User: The target is the phage gp6-like head-tail connector protein from Snodgrassella alvi.

Target sequence: MSIVALSEVKQHLRYDDSESDVILELYINAAEAFIKKYLNQTDVDLSNIAIKQAALLLIGHWDADRNGGSSELPNGQHLPSAVLALLEPFRMPLVV

Starting nanobody, numbered sequentially along the chain: EVQLVESGGGLVQAGGSLRLSCVASGITISPGLLAWYRQPPGNERDWVATIFDDKTGYADSVKGRFTVSRDNAKNTLYLQMNSLEPEDTATYYCWDKINYIWGQGTLVTVSS

Backbone model:
């Protein structure tokens, strides 16, 4: 089960053709792996709407940069704050 | 210190080949989301190729000519560029899109 379906990603980003399907599928896989690692667990409920929304935002962030036309490279950027805010309630803290 | 360092750029005639390297230090690039971008002189940065795990994606302008790969033992990302054209002239950057780290770039010049 993927964290989000390709159709959900395409609807979120307003794609209506298949020219980007390969890279979007790549982003779906990367977002799932990242979110599972960031939450510090691999059995997270991927159907949770907040986690799916975080995945869609992360994919959109990566996709915008692929399509964006900036002449300057980003420096010192971090994960989008909205993604982190959606994920924080689900993060497994380190045990002391 | 965490950094990515590109190398392998240079001057090549049209139809030629180059292999770019991006060596990571301070982080492990597997199973990272890694990409090559390029900035032609006087133009905006363009996406070239992306790799995650064993999956790859390419811009239409380079499909069939460029191949991205990763050597985990050397912590190195590669871009094999074949059948180079003058419009491939650009500074090429590697980018770790998970850790938000960019290299300083390596210049590729393709003469006609």
């Amino acid at each position: 089960m993927s964290i989000v379906a390709l159709s959900e990603v395409k609807q979120h980003l307003r794609y209506d053709d298949s020219e980007s399907d390969v890279i979007l599928e790549l982003y779906i896989n990367a977002a799932e792996a990242f979110i599972k690692k960031y939450l510090n667990q691999t059995d997270v409920d991927l159907s949770n709407i907040a986690i799916k929304q975080a995945a869609l935002l992360l994919i959109g962030h990566w996709d915008a940069d692929r399509n964006g036309g900036s002449s300057e490279l980003p420096n010192g950027q971090h994960l989008p704050s909205a993604v982190l805010a959606l994920l924080e309630p689900f993060r497994m803290p380190l045990v002391v | 210190e965490v950094q990515l360092v590109e190398s392998g750029g240079g001057l090549v005639q049209a139809g030629g080949s180059l292999r770019l390297s991006c060596v990571a230090s301070g982080i492990t690039i597997s199973p990272g989301l890694l990409a090559w971008y390029r900035q032609p002189p006087g133009n905006e940065r363009d996406w070239v190729a992306t790799i995650f795990d064993d999956k790859t994606g390419y811009a239409d302008s380079v499909k069939g000519r460029f191949t991205v790969s990763r050597d985990n033992a050397k912590n190195t990302l590669y871009l094999q560029m074949n059948s180079l054209e003058p419009e491939d002239t650009a500074t090429y950057y590697c980018w770790d899109k998970i850790n938000y780290i960019w290299g300083q770039g390596t210049l590729v010049t393709v003469s006609s």

Reply: All structures here are computed, and every statement about binding rests on a prediction rather than a measurement.

User: The first mutation is K97E, in the binder's CDR3. K97 hydrogen-bonds to target Y27 and W62 and rests against W62. What does reversing its charge do?

Reply: Predicted affinity rises, so K97E becomes the reference. E97 still touches target W62, and binder I98 now reaches it too. Yet the lysine's hydrogen bonds disappear, as does one from binder Y37 to target D65, and E97 sits near that same negative D65. The contacts don't readily explain the gain.

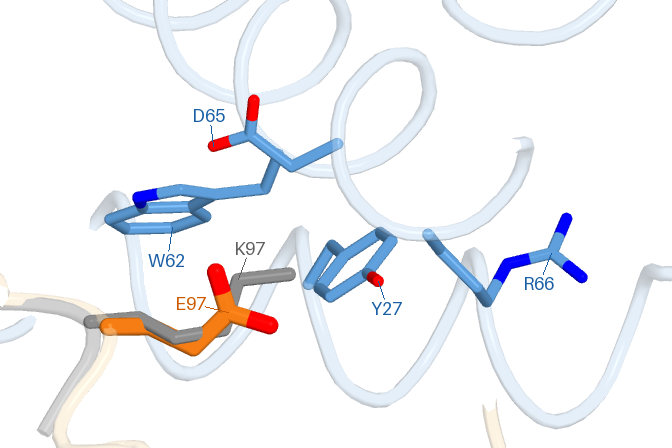
K97E near target Y27, W62, D65 and R66, with the old side chain gray, the new one orange and target residues blue. Here and below, any dashes link polar atoms that lie close in one sampled model; the description keeps to bonds found in a majority of the models.

User: What about K55S in CDR2, where the lysine lies against target L26 and N29?

Reply: The modelled interaction is essentially unchanged, and the reference keeps K55. Serine holds on to target L26 but loses N29, which suggests that the lysine's extra reach adds little.

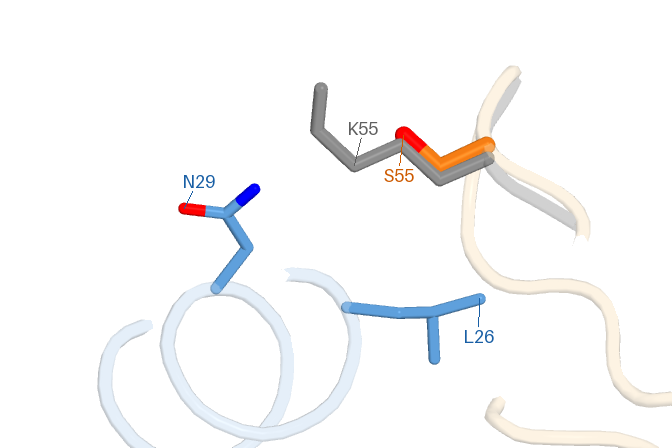
K55S beside target L26 and N29.

User: The next round pairs G57A with Y100R. In CDR2, G57 only grazes target V22 and L26. In CDR3, Y100 hydrogen-bonds to target H61 and touches H61 and H78.

Reply: This is expected to be a stronger binder, and both mutations join K97E in the reference. The methyl of A57 meets the hydrophobic target residues V22 and I23. R100 keeps a hydrogen bond to target H61, forms a salt bridge with D65, touches Q77 and makes a backbone hydrogen bond with G76. Binder E97 now touches target D65 as well. Added packing and charge pairing could each help, but their shares can't be separated.

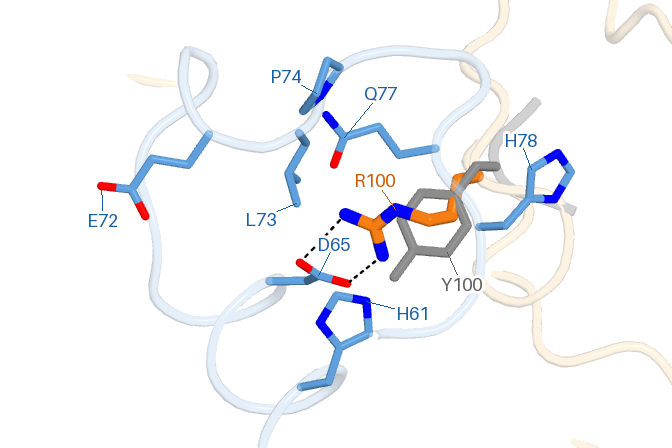
Y100R among target H61, D65, Q77, H78 and nearby residues.

User: Binder E97 touches target W62 and the like-charged D65. How does E97F fare?

Reply: Predicted affinity falls sharply, so E97 stays. Phenylalanine touches the same target residues without the charge repulsion, so the contacts leave the loss unexplained. A bulky nonpolar ring may suit this partly polar spot poorly.

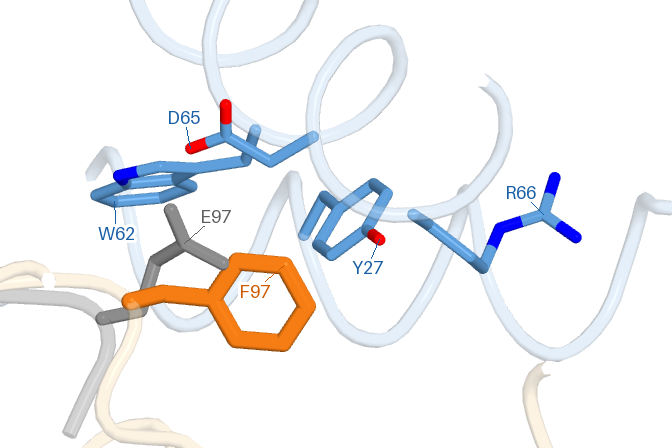
E97F with target Y27, W62, D65 and R66.

User: And L33R with A57G? L33, in CDR1, nestles against target Y27, A30 and W62, while A57 touches target V22 and I23.

Reply: The pair is predicted to weaken binding severely and is dropped. The variant has no reliable placement on the target, so its contacts can't be read. Earlier designs dock with G57, which casts suspicion on putting a long, charged arginine into a hydrophobic patch.

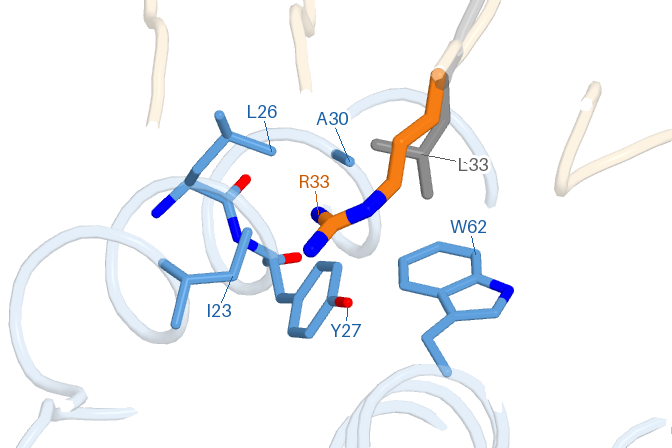
L33R laid onto the reference pose, with target I23, L26, Y27, A30 and W62.

User: Next come F52I and R100L. F52, in CDR2, spans target L26, N29, A30 and A33. R100 bonds to target H61, D65 and G76 and touches Q77.

Reply: The modelled interaction gets far weaker, and the reference stands. No trustworthy bound arrangement emerges. Isoleucine lacks the ring's broad face and leucine cannot form a salt bridge, so either could be responsible.

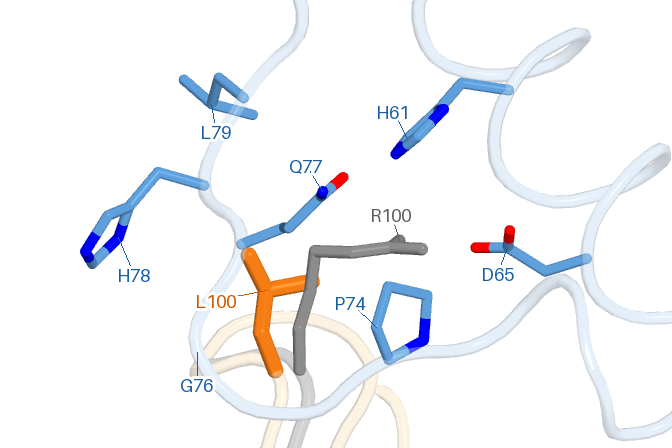
R100L overlaid on the reference pose, near target H61, D65, G76 and Q77.

User: What if those same residues, with the same contacts, change through F52V and R100H?

Reply: That is expected to be a weaker binder, so neither is kept. V52 reaches only target L26 and A30, H100 retains just the backbone bond to target G76, and binder K55 slips off target N29. Both new side chains seem too short to replace what is lost.

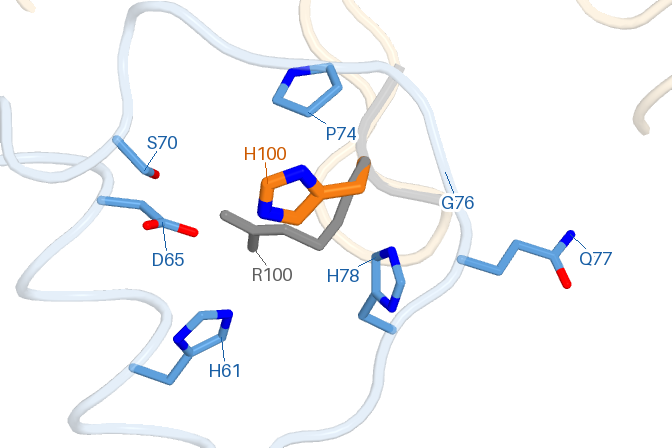
R100H with target H61, D65, G76 and surrounding residues.

User: How about F52T with R100Q, again replacing the ring over target L26 to A33 and the arginine paired with target D65?

Reply: Predicted affinity falls steeply, and both are discarded. T52 touches target L26 and hydrogen-bonds to N29 but leaves A30 and A33. Q100 merely brushes target H61, D65 and N75. The new hydrogen bond apparently can't offset the combined loss of packing and charge pairing.

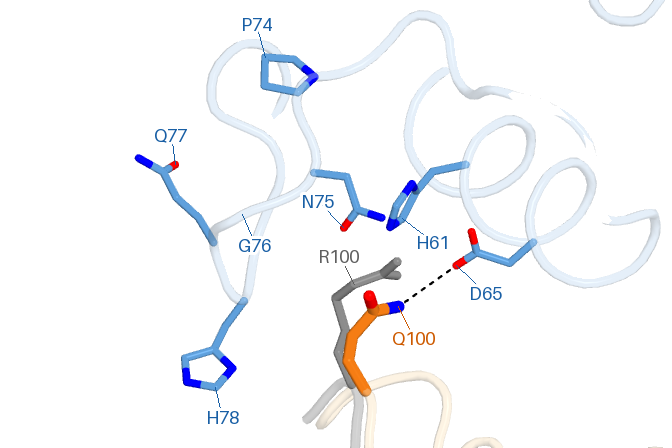
R100Q near target H61, D65, N75 and G76.

User: This round combines E97D and R100W. E97 lies against target W62 and D65, and R100 links target H61, D65 and G76.

Reply: Together they are predicted to weaken binding, leaving the reference as it is. D97 touches target W62 and bonds to it through its backbone, still near D65. W100 hydrogen-bonds to target H61 and lies along H61, Q77, H78 and L79. That broad contact may not make up for the missing salt bridge, though the shorter acid could also cost something.

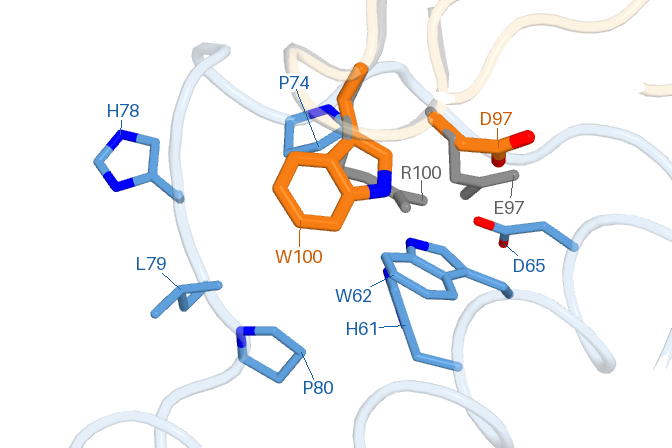
R100W and E97D with target H61, W62, D65, H78 and L79.

User: And E97A with R100Q, changing the same two binder residues that flank target D65?

Reply: The modelled interaction gets weaker, so neither carries forward. A97 touches only target W62. Q100 now hydrogen-bonds to target H61 and G76 and touches Q77 and L79. Neither engages D65, a plausible reason for the loss.

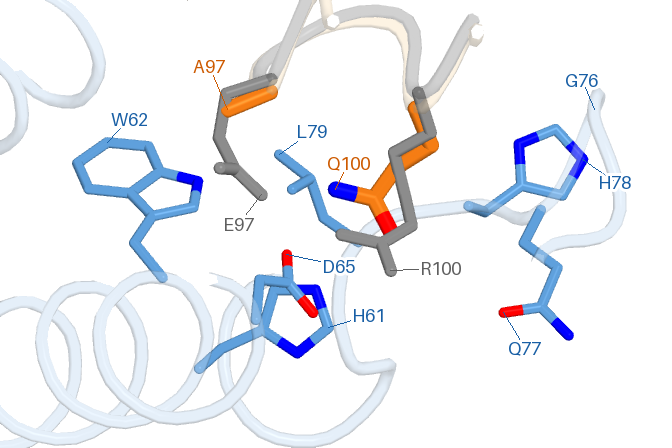
R100Q and E97A with target H61, W62, D65, G76, Q77 and L79.

User: What does F52D do alone, given the ring's contacts with target L26, N29, A30 and A33?

Reply: Predicted affinity falls, and F52 remains. Of those residues, D52 keeps only L26, although binder Y37 and W102 pick up target S70. This isolates position 52 and suggests that the mostly nonpolar helix face favors a broad ring over a small charged group.

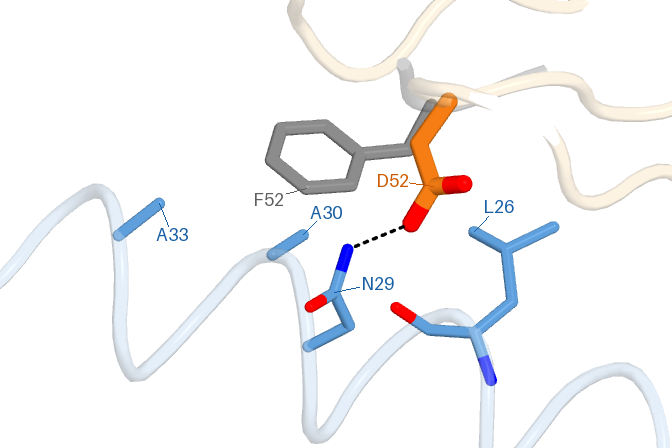
F52D facing target L26, N29, A30 and A33.

User: Nearby in CDR2, T50 touches target I23 and L26. What happens with T50Y?

Reply: It is expected to be a weaker binder and is set aside. Y50 keeps those contacts, adds target Y27 and R66, and hydrogen-bonds to Y27, while binder R45 reaches target S71. However, binder K55 loses target L26 and binder A57 loses target V22. The larger ring may push its neighbors off the helix.

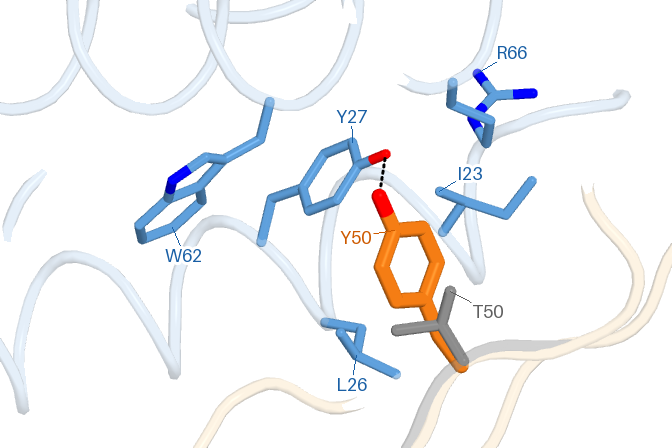
T50Y among target I23, L26, Y27, W62 and R66.

User: Next are I51K and I98T. I51, in CDR2, only skims target L26, while I98, in CDR3, rests on target F34 and W62.

Reply: These are predicted to weaken binding, so both isoleucines stay. K51 remains marginal, T98 loses target F34 and hardly reaches W62, and binder K55 leaves target L26 and N29. Lost hydrophobic contact at 98 is a likely contributor, but K51 may also disturb CDR2.

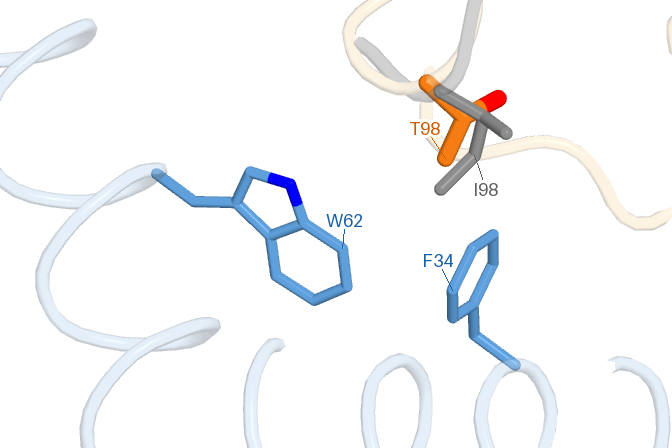
I98T beside target F34 and W62.

User: What about L33H with E97D? L33 contacts target Y27, A30 and W62, and E97 contacts target W62 and D65.

Reply: Predicted affinity falls dramatically, and the reference is retained. The variant can't be placed on the target with confidence. D97 docks in an earlier round, so a polar histidine in the hydrophobic patch is the likelier culprit, though it isn't tested alone.

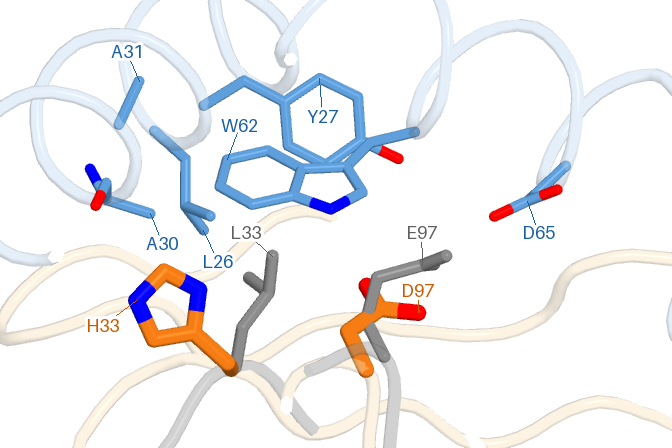
L33H and E97D superimposed on the reference pose, near target Y27, A30, W62 and D65.

User: Binder A57 sits against target V22 and I23. How does A57T do?

Reply: The modelled interaction gets weaker, so alanine stays. T57 keeps only I23. Binder W47, F52 and K55 lose target I23, A33 and L26, respectively, while binder Y37 gains a hydrogen bond to the backbone of target R66 and binder R100 lies closer against target H61. The branched side chain seems to shift the fit along the helix.

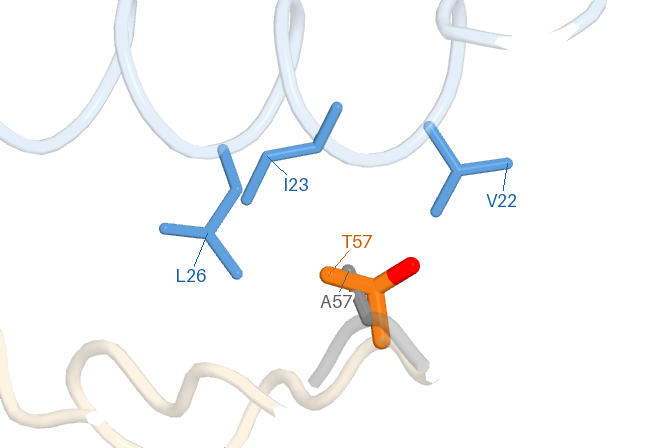
A57T with target V22, I23 and L26.

User: And L33I with T56S? L33 touches target Y27, A30 and W62, and T56, in CDR2, makes only glancing contact with target V22 and L26.

Reply: Predicted affinity is about level, and the reference doesn't change. I33 keeps target A30 and W62 but loses Y27, and S56 stays peripheral. Preserving a similarly sized hydrophobic residue at 33 appears to be enough.

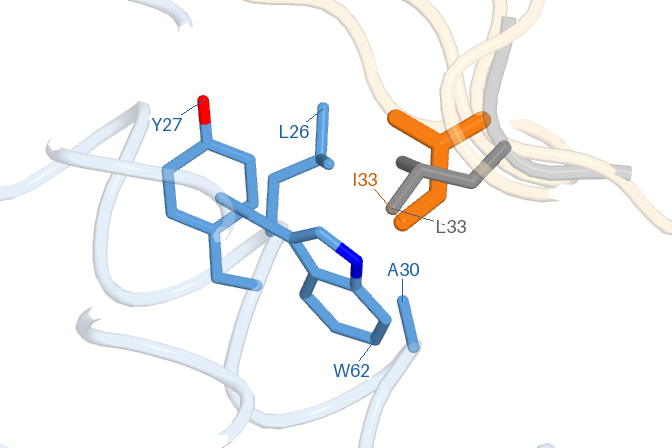
L33I with target L26, Y27, A30 and W62.

User: Which design comes out best overall?

Reply: It carries K97E, G57A and Y100R. It is expected to be a much stronger binder than the start, and its interface is modelled with confidence.

Final sequence: EVQLVESGGGLVQAGGSLRLSCVASGITISPGLLAWYRQPPGNERDWVATIFDDKTAYADSVKGRFTVSRDNAKNTLYLQMNSLEPEDTATYYCWDEINRIWGQGTLVTVSS

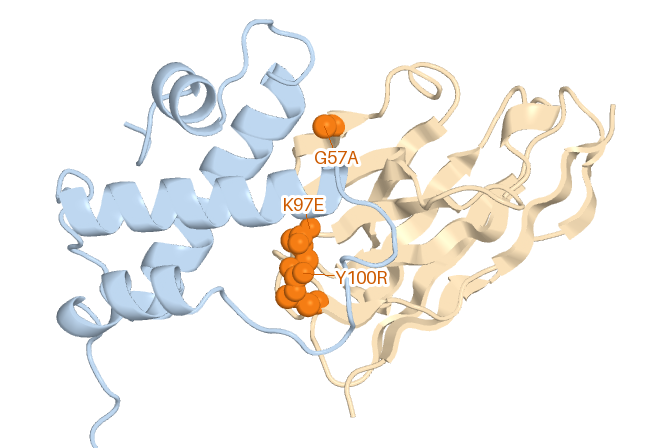
The final complex, with the target pale blue, the binder pale orange and the side chains that differ from the start as orange spheres.

User: What does this target want from a binder?

Reply: The predictions favor close hydrophobic cover of the target's helices from V22 to F34 and at W62. On the binder, that means leucine or isoleucine at 33, phenylalanine at 52, isoleucine at 98, and compact T50 and A57. Framework W47 and Y37 also touch the target but go untested.

At the polar edge, they favor binder R100, which pairs with target D65 and bonds to H61 and G76, beside the loop that binder W95 and W102 contact. They also prefer glutamate at binder 97, for unclear reasons. Serine seems tolerated at binder 55 and 56.

They argue against polar or charged residues at binder 33, smaller ones at 52, extra bulk at 50 or 57, phenylalanine at 97 and giving up R100. The evidence at 33, 98 and 100 comes only from paired mutations, so those preferences are less certain.